Scientist: How does a nanobody grip a surface where greasy and charged side chains sit side by side? This site on an NRDE family protein from Bacteroidota has helical leucines beside an aspartate, and a loop bearing proline, arginine and lysine. Covering the hydrocarbon can also strip water from the charges.

The target sequence is: MCTVSFYQDHEKVIITSNRDEKIHRPLAEMPQFENLNGKKIAFPKDPQAGGTWFAVDEYGAAFVLLNGAATPHTPSPPYRKSRGLILLDLASATDFEEAWYQIDLNQIEPFTVIVFQKNKLLENRWNGREKTCVNLDPFSPTIWSSSTLYAPEIIQQRKEWFHDFLNQNQYNLEAKKLIDFHTTTQRNDTENGLIIKRNNLTQTKNVTQFVYHSTEFTLLHLDLINGKREALTHSML

The starting nanobody is: QVQLQESGGGLVQPGGSLRLSCAASGSVSSIYLTGWYRQPPGKQREWVATIYRFGGTNYADSVKGRFAISRDNAKNTVYLQMNDLKPEDTAVYYCNAEMFGSESWGQGTQVTVSS

A model of the two together, with the target as the first chain:
Amino acid sequence: MCTVSFYQDHEKVIITSNRDEKIHRPLAEMPQFENLNGKKIAFPKDPQAGGTWFAVDEYGAAFVLLNGAATPHTPSPPYRKSRGLILLDLASATDFEEAWYQIDLNQIEPFTVIVFQKNKLLENRWNGREKTCVNLDPFSPTIWSSSTLYAPEIIQQRKEWFHDFLNQNQYNLEAKKLIDFHTTTQRNDTENGLIIKRNNLTQTKNVTQFVYHSTEFTLLHLDLINGKREALTHSML
Amino acid sequence: QVQLQESGGGLVQPGGSLRLSCAASGSVSSIYLTGWYRQPPGKQREWVATIYRFGGTNYADSVKGRFAISRDNAKNTVYLQMNDLKPEDTAVYYCNAEMFGSESWGQGTQVTVSS
């Protein structure tokens, strides 16, 4: 989970994620609700590990995983538990902030979790030694890129592309415009554009988008390999 | 609720082998992974090995190539085969099962590697 953008205005919240993954990894299963720890959670499922990178609970809280913390790390396998299962542990907890404080991340690979819950936007990182939690302004649109796939200068360049996109739209976005940004920006740059294909190793496999409006949300999953798309709609009334 | 019961610990000479068992009962279908941990004398508990519900395994570097974790789904039992045992493998070994929102631990089984 290598690119995440967050946008909120007075009407809606939009979170969009590109998943870059090894070519041989099986395609994700389309999102559906599962009952985890007494809580209904919708997510695209990684059939290999049984986890996810993008989870939404029945109350409209969203939990989105990126590989890596703020800075690059050298992989030091083995790790005792996959980050995709860590995400589901956190998403299925009653209170995310308490679960984040309590969770033991020893021997877990570094990661970032973007959380939108109770009108708060939280950036949570595990760097292999310590956890951080930063409360961000949800009305300041943000983009994240995985530190394990993109060099610091490329991460900064992607922020500049996002900033230009926001300005061109006068900070007034619809869900489709963000899908277009995530699928077309720097299309010819297969190494560092929003859609990547790096030889026979890694490629962007799907785009997942959460849209919260009023008392309902949609979770869209677009599989870029087979061209299939599904949307799940949930009303909190 | 999941209840775990370890067995198979004991005294063994260096270079020997033991097989630990972790039998699970109760709501076993809710388990998404099972792990082995150990607590050496006077040290903190440390992770040894993991097996996922879907079959993937991982090992700590200190045991890789010597230990093997496996599962018998018919018996709801996870095993730890320990080969080429060394004095530093002496510890209480604990089984852990993880469910979303909770976990269960066994009572532990002593492994002593001594001449």
């Amino acid at each position: 989970m290598c690119t995440v953008s967050f946008y909120q205005d007075h009407e809606k919240v939009i979170i969009t994620s590109n998943r870059d993954e090894k070519i041989h990894r099986p395609l994700a299963e389309m999102p559906q609700f599962e009952n985890l720890n007494g809580k209904k959670i919708a997510f695209p499922k990684d059939p290999q590990a049984g986890g996810t990178w993008f989870a939404v609970d029945e109350y409209g809280a969203a939990f989105v995983l990126l590989n890596g913390a703020a800075t690059p790390h050298t992989p030091s396998p083995p790790y005792r538990k996959s980050r995709g299962l860590i995400l589901l542990d956190l998403a299925s907890a009653t209170d995310f902030e308490e679960a984040w404080y309590q969770i033991d991340l020893n021997q877990i690979e570094p990661f970032t979790v973007i959380v939108f819950q109770k009108n708060k936007l939280l950036e949570n990182r595990w760097n292999g030694r310590e956890k951080t939690c930063v409360n961000l302004d949800p009305f300041s649109p943000t983009i994240w890129s995985s530190s394990t796939l993109y060099a610091p200068e490329i991460i900064q360049q992607r922020k500049e592309w996002f900033h230009d996109f926001l300005n061109q739209n006068q900070y007034n976005l619809e869900a489709k415009k963000l899908i277009d940004f995530h699928t077309t920006t720097q299309r010819n740059d297969t190494e560092n554009g929003l859609i990547i294909k790096r030889n026979n190793l890694t490629q962007t496999k799907n785009v997942t988008q959460f849209v919260y409006h009023s008392t309902e949300f949609t979770l869209l999953h677009l599989d870029l390999i087979n061209g299939k798309r599904e949307a799940l709609t949930h009303s909190m009334l | 609720q999941v209840q775990l019961q370890e067995s198979g610990g004991g005294l063994v000479q260096p270079g020997g082998s033991l097989r630990l068992s972790c039998a699970a009962s109760g709501s076993v279908s809710s388990i998404y992974l099972t792990g082995w941990y150990r607590q050496p004398p006077g040290k903190q508990r440390e992770w040894v090995a993991t097996i996922y519900r879907f079959g993937g395994t991982n090992y700590a570097d200190s045991v890789k190539g010597r230990f093997a974790i496996s599962r018998d789904n018919a018996k709801n039992t996870v095993y730890l085969q320990m080969n080429d045992l060394k004095p530093e493998d002496t510890a209480v070994y604990y089984c852990n099962a993880e469910m979303f929102g909770s976990e269960s631990w066994g009572q532990g089984t002593q492994v002593t590697v001594s001449s």

Colleague: A binder has to accommodate both the target's loop, around Pro78 to Ser82, and its helix, around Leu85 to Ser92. All structures and outcomes here are computed predictions, with no assay behind them. Numbering runs sequentially along each chain and follows no antibody scheme.

Scientist: The binder's Phe100, in CDR3, rests against the target's Leu36, Leu85, Leu88 and Asp89. Does F100Y impair predicted binding?

Colleague: Yes, severely, so the starting design remains the running best. The variant has no reliable placement on the target, which leaves its contacts unknown. Tyrosine adds only a hydroxyl, and I infer that this polar group is costly to bury among leucines.

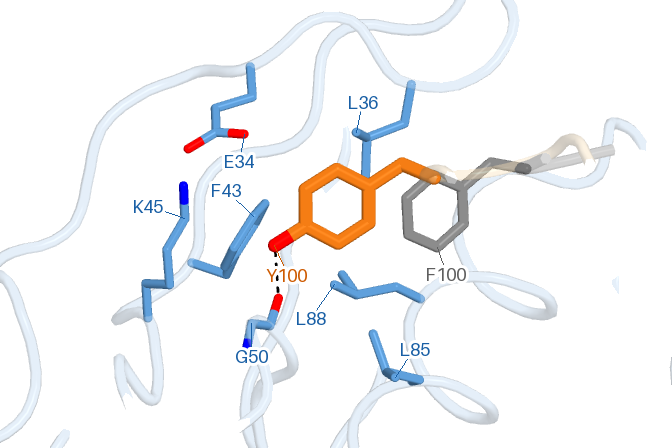
F100Y near target Leu36, Leu85 and Leu88, with the old side chain in gray, the new one in orange and target residues in blue. Each close-up shows one of several predicted models, with close polar atoms joined by dashes; some don't hold up in repeat predictions, and the text doesn't count them.

Scientist: In CDR1, Tyr32 hydrogen bonds to target Lys81 and Asp89 and lies against Lys81 and Leu85. Is Y32R tolerated without loss of affinity?

Colleague: No, predicted affinity falls sharply, and the binding geometry becomes uncertain. Arginine could in principle pair with Asp89, but it would also bring a positive charge near Lys81 and remove the aromatic ring. Either might explain the loss.

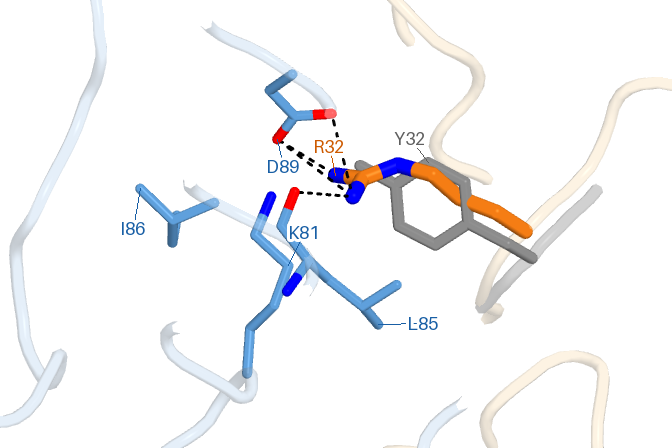
Y32R with target Lys81, Leu85, Ile86 and Asp89.

Scientist: Y32Q replaces that same ring with a neutral amide. Suppose I claim this variant binds better than the running best. Agree or disagree?

Colleague: Disagree; it is predicted to bind far worse, with no dependable arrangement of the complex. Glutamine can form hydrogen bonds, but it probably lacks the reach and flat surface to do so here while also covering target Leu85.

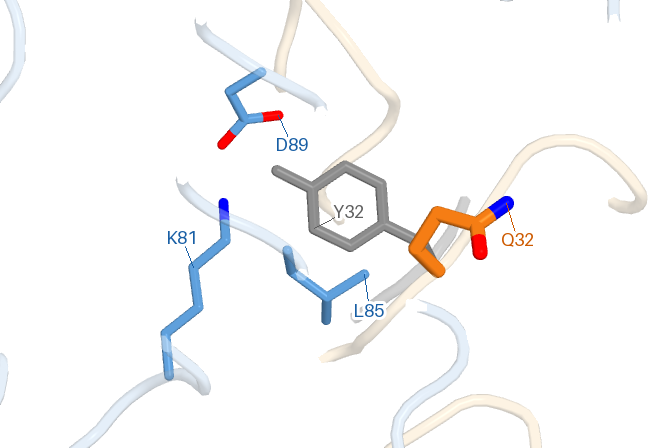
Y32Q with target Lys81, Leu85 and Asp89.

Scientist: Thr50, in CDR2, hydrogen bonds to the backbone of target Arg80. Does T50E impair binding?

Colleague: Yes, modelled binding is greatly impaired, and no trustworthy contacts emerge. The target's Arg80 and Lys81 are positive, but threonine's partner is the backbone. A longer, charged side chain probably cannot fit so close to the loop, and it gives up the hydroxyl.

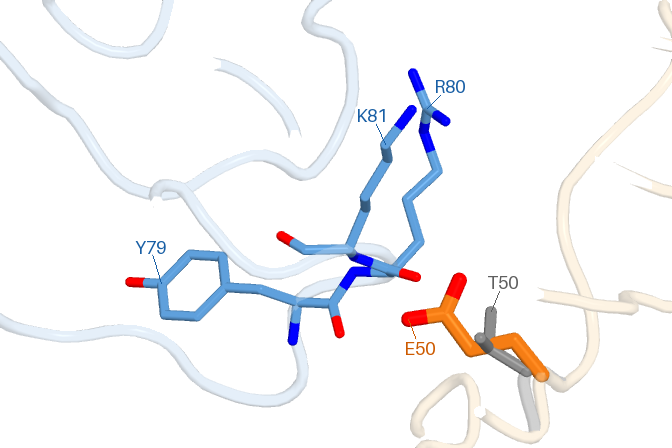
T50E laid onto the earlier design's pose, with target Tyr79, Arg80 and Lys81.

Scientist: T50I keeps threonine's branched shape at that backbone contact. Is it tolerated without loss of affinity?

Colleague: No, the predicted loss is large, and the nanobody's position is again unresolved. Isoleucine's side chain is bulkier and cannot hydrogen bond. Together with the glutamate result, this suggests a need for small size, a hydroxyl, or both.

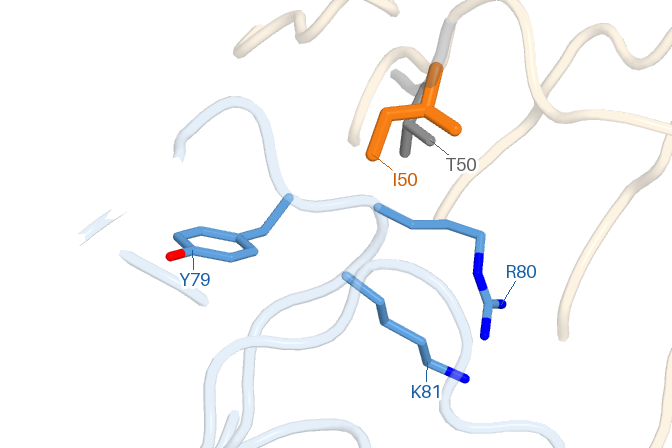
T50I with target Tyr79, Arg80 and Lys81.

Scientist: F100L+G101S changes the CDR3 ring that meets the target's leucines, and the glycine that grazes target Asn37, Asp89 and Ser92. Would you agree that this variant is a better binder?

Colleague: I disagree; computed binding is far worse, without a credible docking arrangement. Leucine may cover the patch less fully, and serine may crowd or reshape the binder's loop. This pair alone cannot tell us which mutation is responsible.

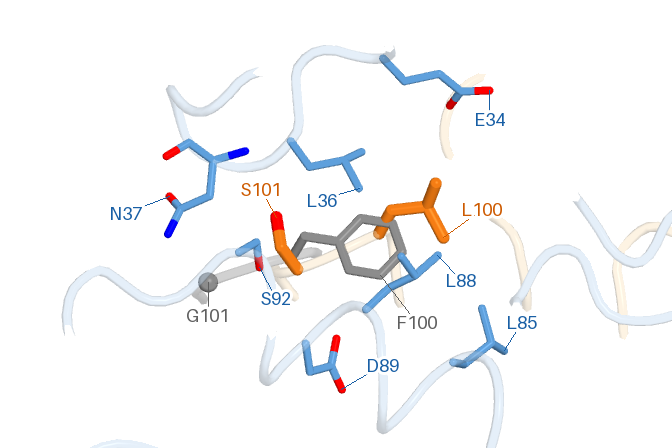
F100L+G101S with target Leu36, Asn37, Leu85, Leu88, Asp89 and Ser92.

Scientist: Asn58, in CDR2, hydrogen bonds to the backbone of target Tyr79. Does N58V impair binding?

Colleague: No, it improves predicted binding and is carried forward. Val58 loses the hydrogen bond and only brushes target Pro78 and Tyr79. Elsewhere, binder Tyr32 gains packing against Asp89, while binder Trp47 loses its packing against Tyr79, and binder Tyr52 against Lys81. These shifts don't clearly explain the gain. Perhaps asparagine's bond does not repay the cost of taking its amide out of water.

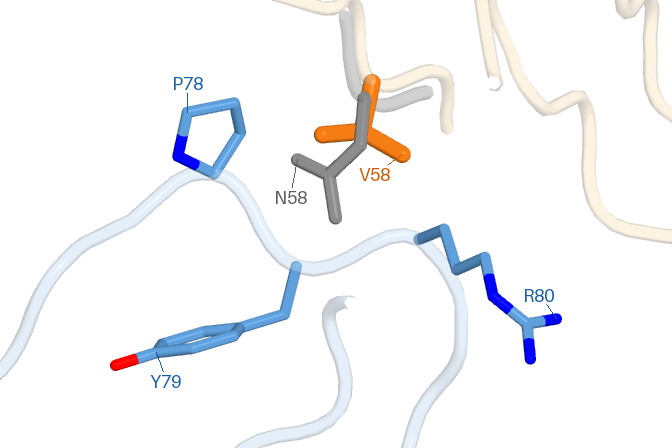
N58V with target Pro78, Tyr79 and Arg80.

Scientist: Tyr59, in CDR2, has only a glancing contact with target Pro78, and Ser102, in CDR3, has no consistent partner. Is Y59F+S102G tolerated without loss of affinity?

Colleague: Yes, and predicted affinity even improves, so both mutations join N58V in the running best. Phe59 still just skims Pro78, and Gly102 makes no lasting target contact. The contacts offer no explanation. An effect on loop shape is possible, but neither mutation can be credited separately.

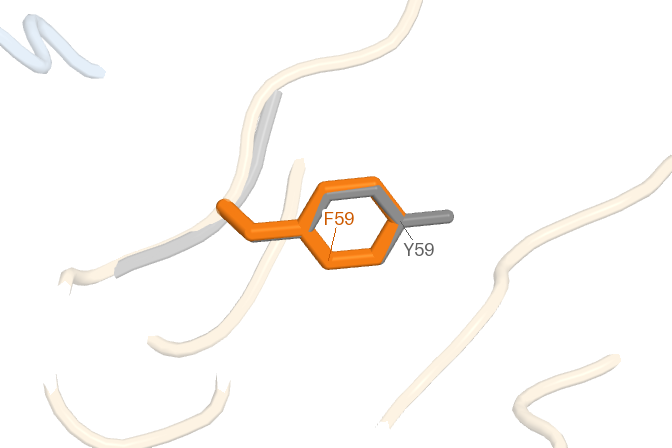
Y59F, with no target residue close enough to be drawn.

Scientist: Leu33, in CDR1, leans against target Lys81. My claim is that the L33V variant beats the running best. Agree or disagree?

Colleague: Disagree; it is expected to bind far worse, and its placement is unreliable. Lysine has a long hydrocarbon stem that a nonpolar neighbour can cover. Valine is shorter than leucine and branches nearer the backbone, so it may fail to reach that stem.

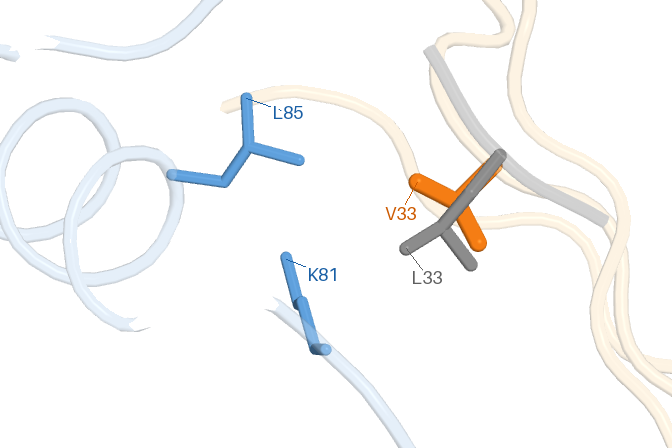
L33V with target Lys81 and Leu85.

Scientist: Glu98, in CDR3, lies against target Lys81 and forms a salt bridge with it, though near the like charge of Asp89. Binder Phe100 now contacts Leu36, Leu88 and Asp89. Does E98Y+F100Y impair binding?

Colleague: Yes, predicted binding is much weaker, with no well-defined complex. F100Y is already damaging alone in the starting design, so the share due to E98Y is unclear. Replacing the lysine's charge partner with a bulky neutral ring plausibly adds to the harm.

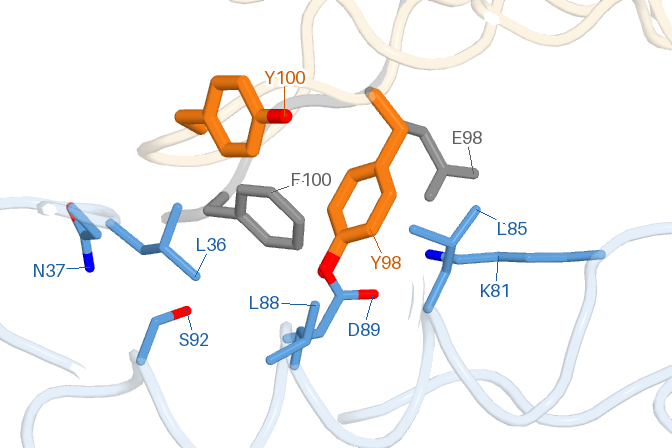
E98Y+F100Y laid onto the earlier design's pose, with target Leu36, Lys81, Leu85, Leu88 and Asp89.

Scientist: Binder Tyr32 still hydrogen bonds to Lys81 and Asp89, and now nestles against both as well as Leu85. Is Y32S tolerated without loss of affinity?

Colleague: No, computed affinity drops steeply, and the new contacts cannot be assigned. Serine keeps a hydroxyl, but presumably holds it too near the backbone to reach the same partners, and offers little surface for packing.

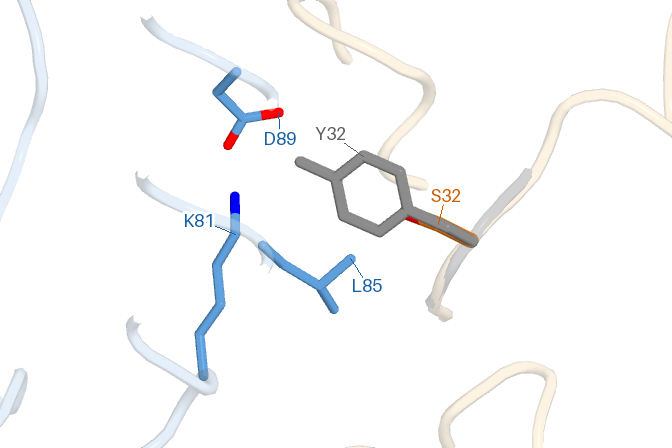
Y32S laid onto the earlier design's pose, with target Lys81, Leu85 and Asp89.

Scientist: Y32L offers those same target residues a hydrophobic side chain instead. Say I call that variant the better binder. Do you agree?

Colleague: I disagree; it is predicted to bind far worse than the running best and finds no convincing position. Leucine could suit target Leu85, but cannot hydrogen bond to the charged pair. With arginine, glutamine and serine also losing, I infer that tyrosine's combination of ring, length and polar tip matters.

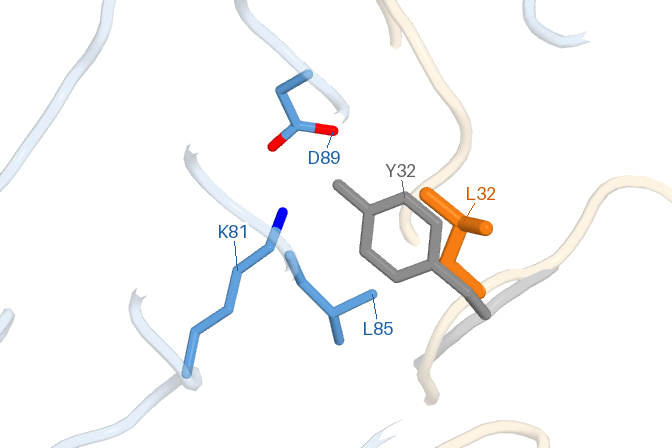
Y32L with target Lys81, Leu85 and Asp89.

Scientist: Phe54, in CDR2, sits against target Gln48 and Ala49 in the running best. Does F54D impair binding?

Colleague: No, modelled binding improves, and F54D is kept. Asp54 makes only light contact with target Pro47, Gln48 and Ala49, and no new salt bridge accounts for the gain. This may be a water-exposed rim where a small polar residue is easier to accommodate than a ring.

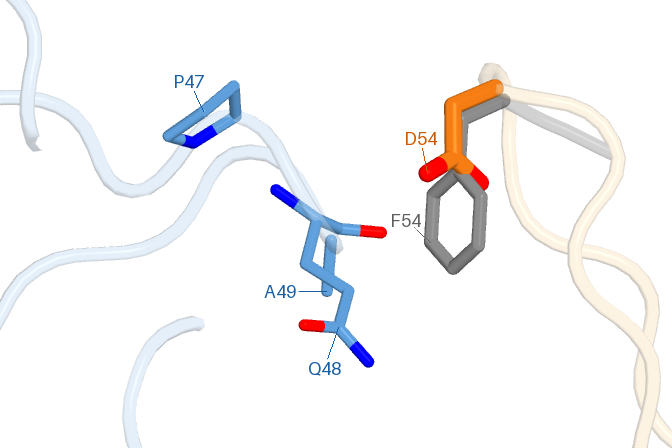
F54D with target Pro47, Gln48 and Ala49.

Scientist: Y32F+E98G removes the binder's hydroxyl that bonds to target Lys81 and Asp89, along with its carboxylate that pairs with Lys81. Is that tolerated without loss of affinity?

Colleague: No, much of the predicted affinity is lost, and the interface is too uncertain to describe. Lys81 would lose two polar partners at once, which probably outweighs any relief of repulsion near Asp89. Because the mutations come together, we can't say whether Phe32 alone would serve.

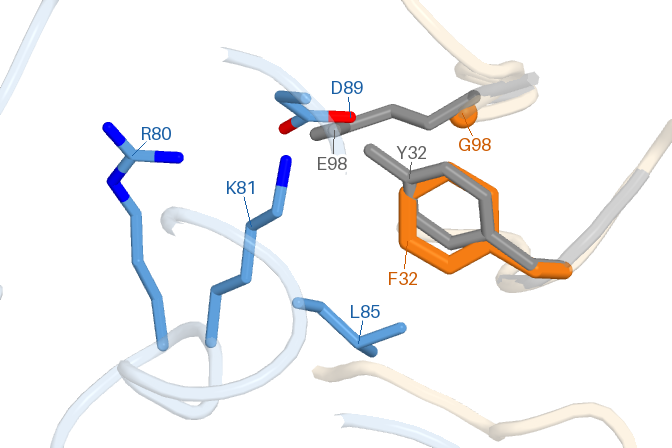
Y32F+E98G laid onto the earlier design's pose, with target Arg80, Lys81, Leu85 and Asp89.

Scientist: Binder Gly101 now just grazes target Asn37 and Ser92. I claim that G101S alone improves on the running best. Agree or disagree?

Colleague: Disagree; predicted binding is far worse, with no secure placement. Such faint contacts don't explain so large a loss. Glycine may allow a backbone turn or close approach that serine cannot. This mutation might also account for the F100L+G101S result, leaving the effect of Leu100 unsettled.

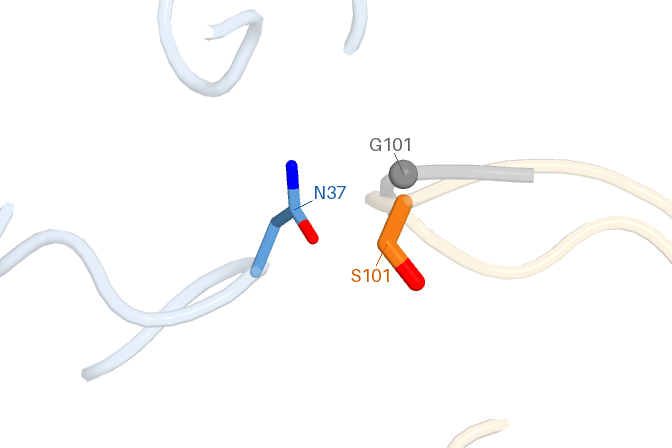
G101S laid onto the earlier design's pose, with target Asn37.

Scientist: E98D shortens the binder's acid that lies along target Lys81 and pairs with its charge, close to Asp89. Does it impair binding?

Colleague: Yes, computed binding is heavily impaired. Asp98 keeps the salt bridge and no longer sits close to Asp89, and binder Tyr37 gains a hydrogen bond to target Arg80. However, position 98 stops packing against Lys81. Glutamate's extra methylene probably provides coverage and geometry that charge alone cannot replace.

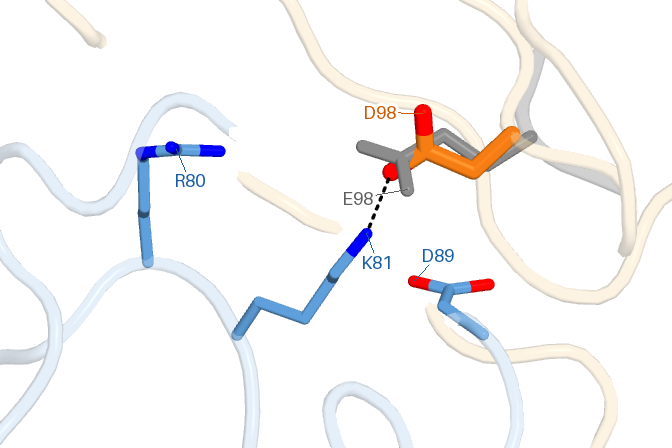
E98D with target Arg80, Lys81 and Asp89.

Scientist: Which design comes out best overall?

Colleague: The one carrying F54D+N58V+Y59F+S102G. It is predicted to bind far better than the start, with a confidently modelled interface in which binder Val58 now rests against target Pro78.

Its sequence is: QVQLQESGGGLVQPGGSLRLSCAASGSVSSIYLTGWYRQPPGKQREWVATIYRDGGTVFADSVKGRFAISRDNAKNTVYLQMNDLKPEDTAVYYCNAEMFGGESWGQGTQVTVSS

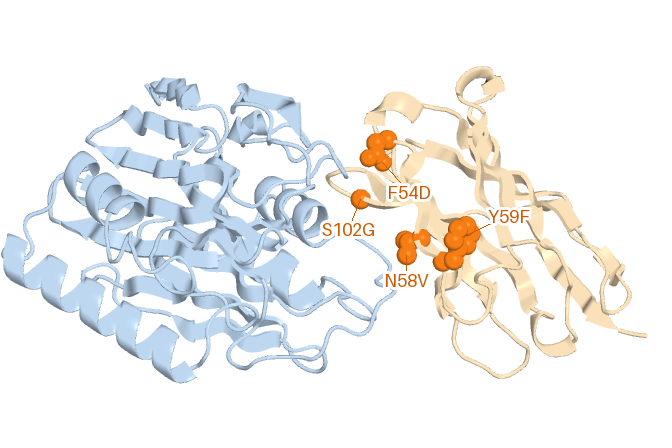
The whole final complex, with the target in pale blue, the binder in pale orange and side chains that differ from the start as orange spheres.

Scientist: So what does this target want from a binder?

Colleague: The predictions favor surrounding target Lys81 with partners for both its stem and its charge: tyrosine at binder position 32, which also reaches Leu85 and Asp89, leucine at 33 and glutamate at 98. They favor phenylalanine at 100 against target Leu36 and Leu88, followed by glycine at 101. Along the target's loop, binder Thr50 and Tyr52 bond to the backbone, while framework Trp47 covers Pro78, Arg80 and Gln107, though no variant tests Trp47 or Tyr52.

The predicted gains come at the margins, from aspartate at 54, valine at 58, and Phe59 together with Gly102. The predictions argue against shortening the side chains around target Lys81, putting arginine at binder position 32, replacing Thr50 with something larger, adding a hydroxyl at 100, or trading Gly101 for even a small residue like serine.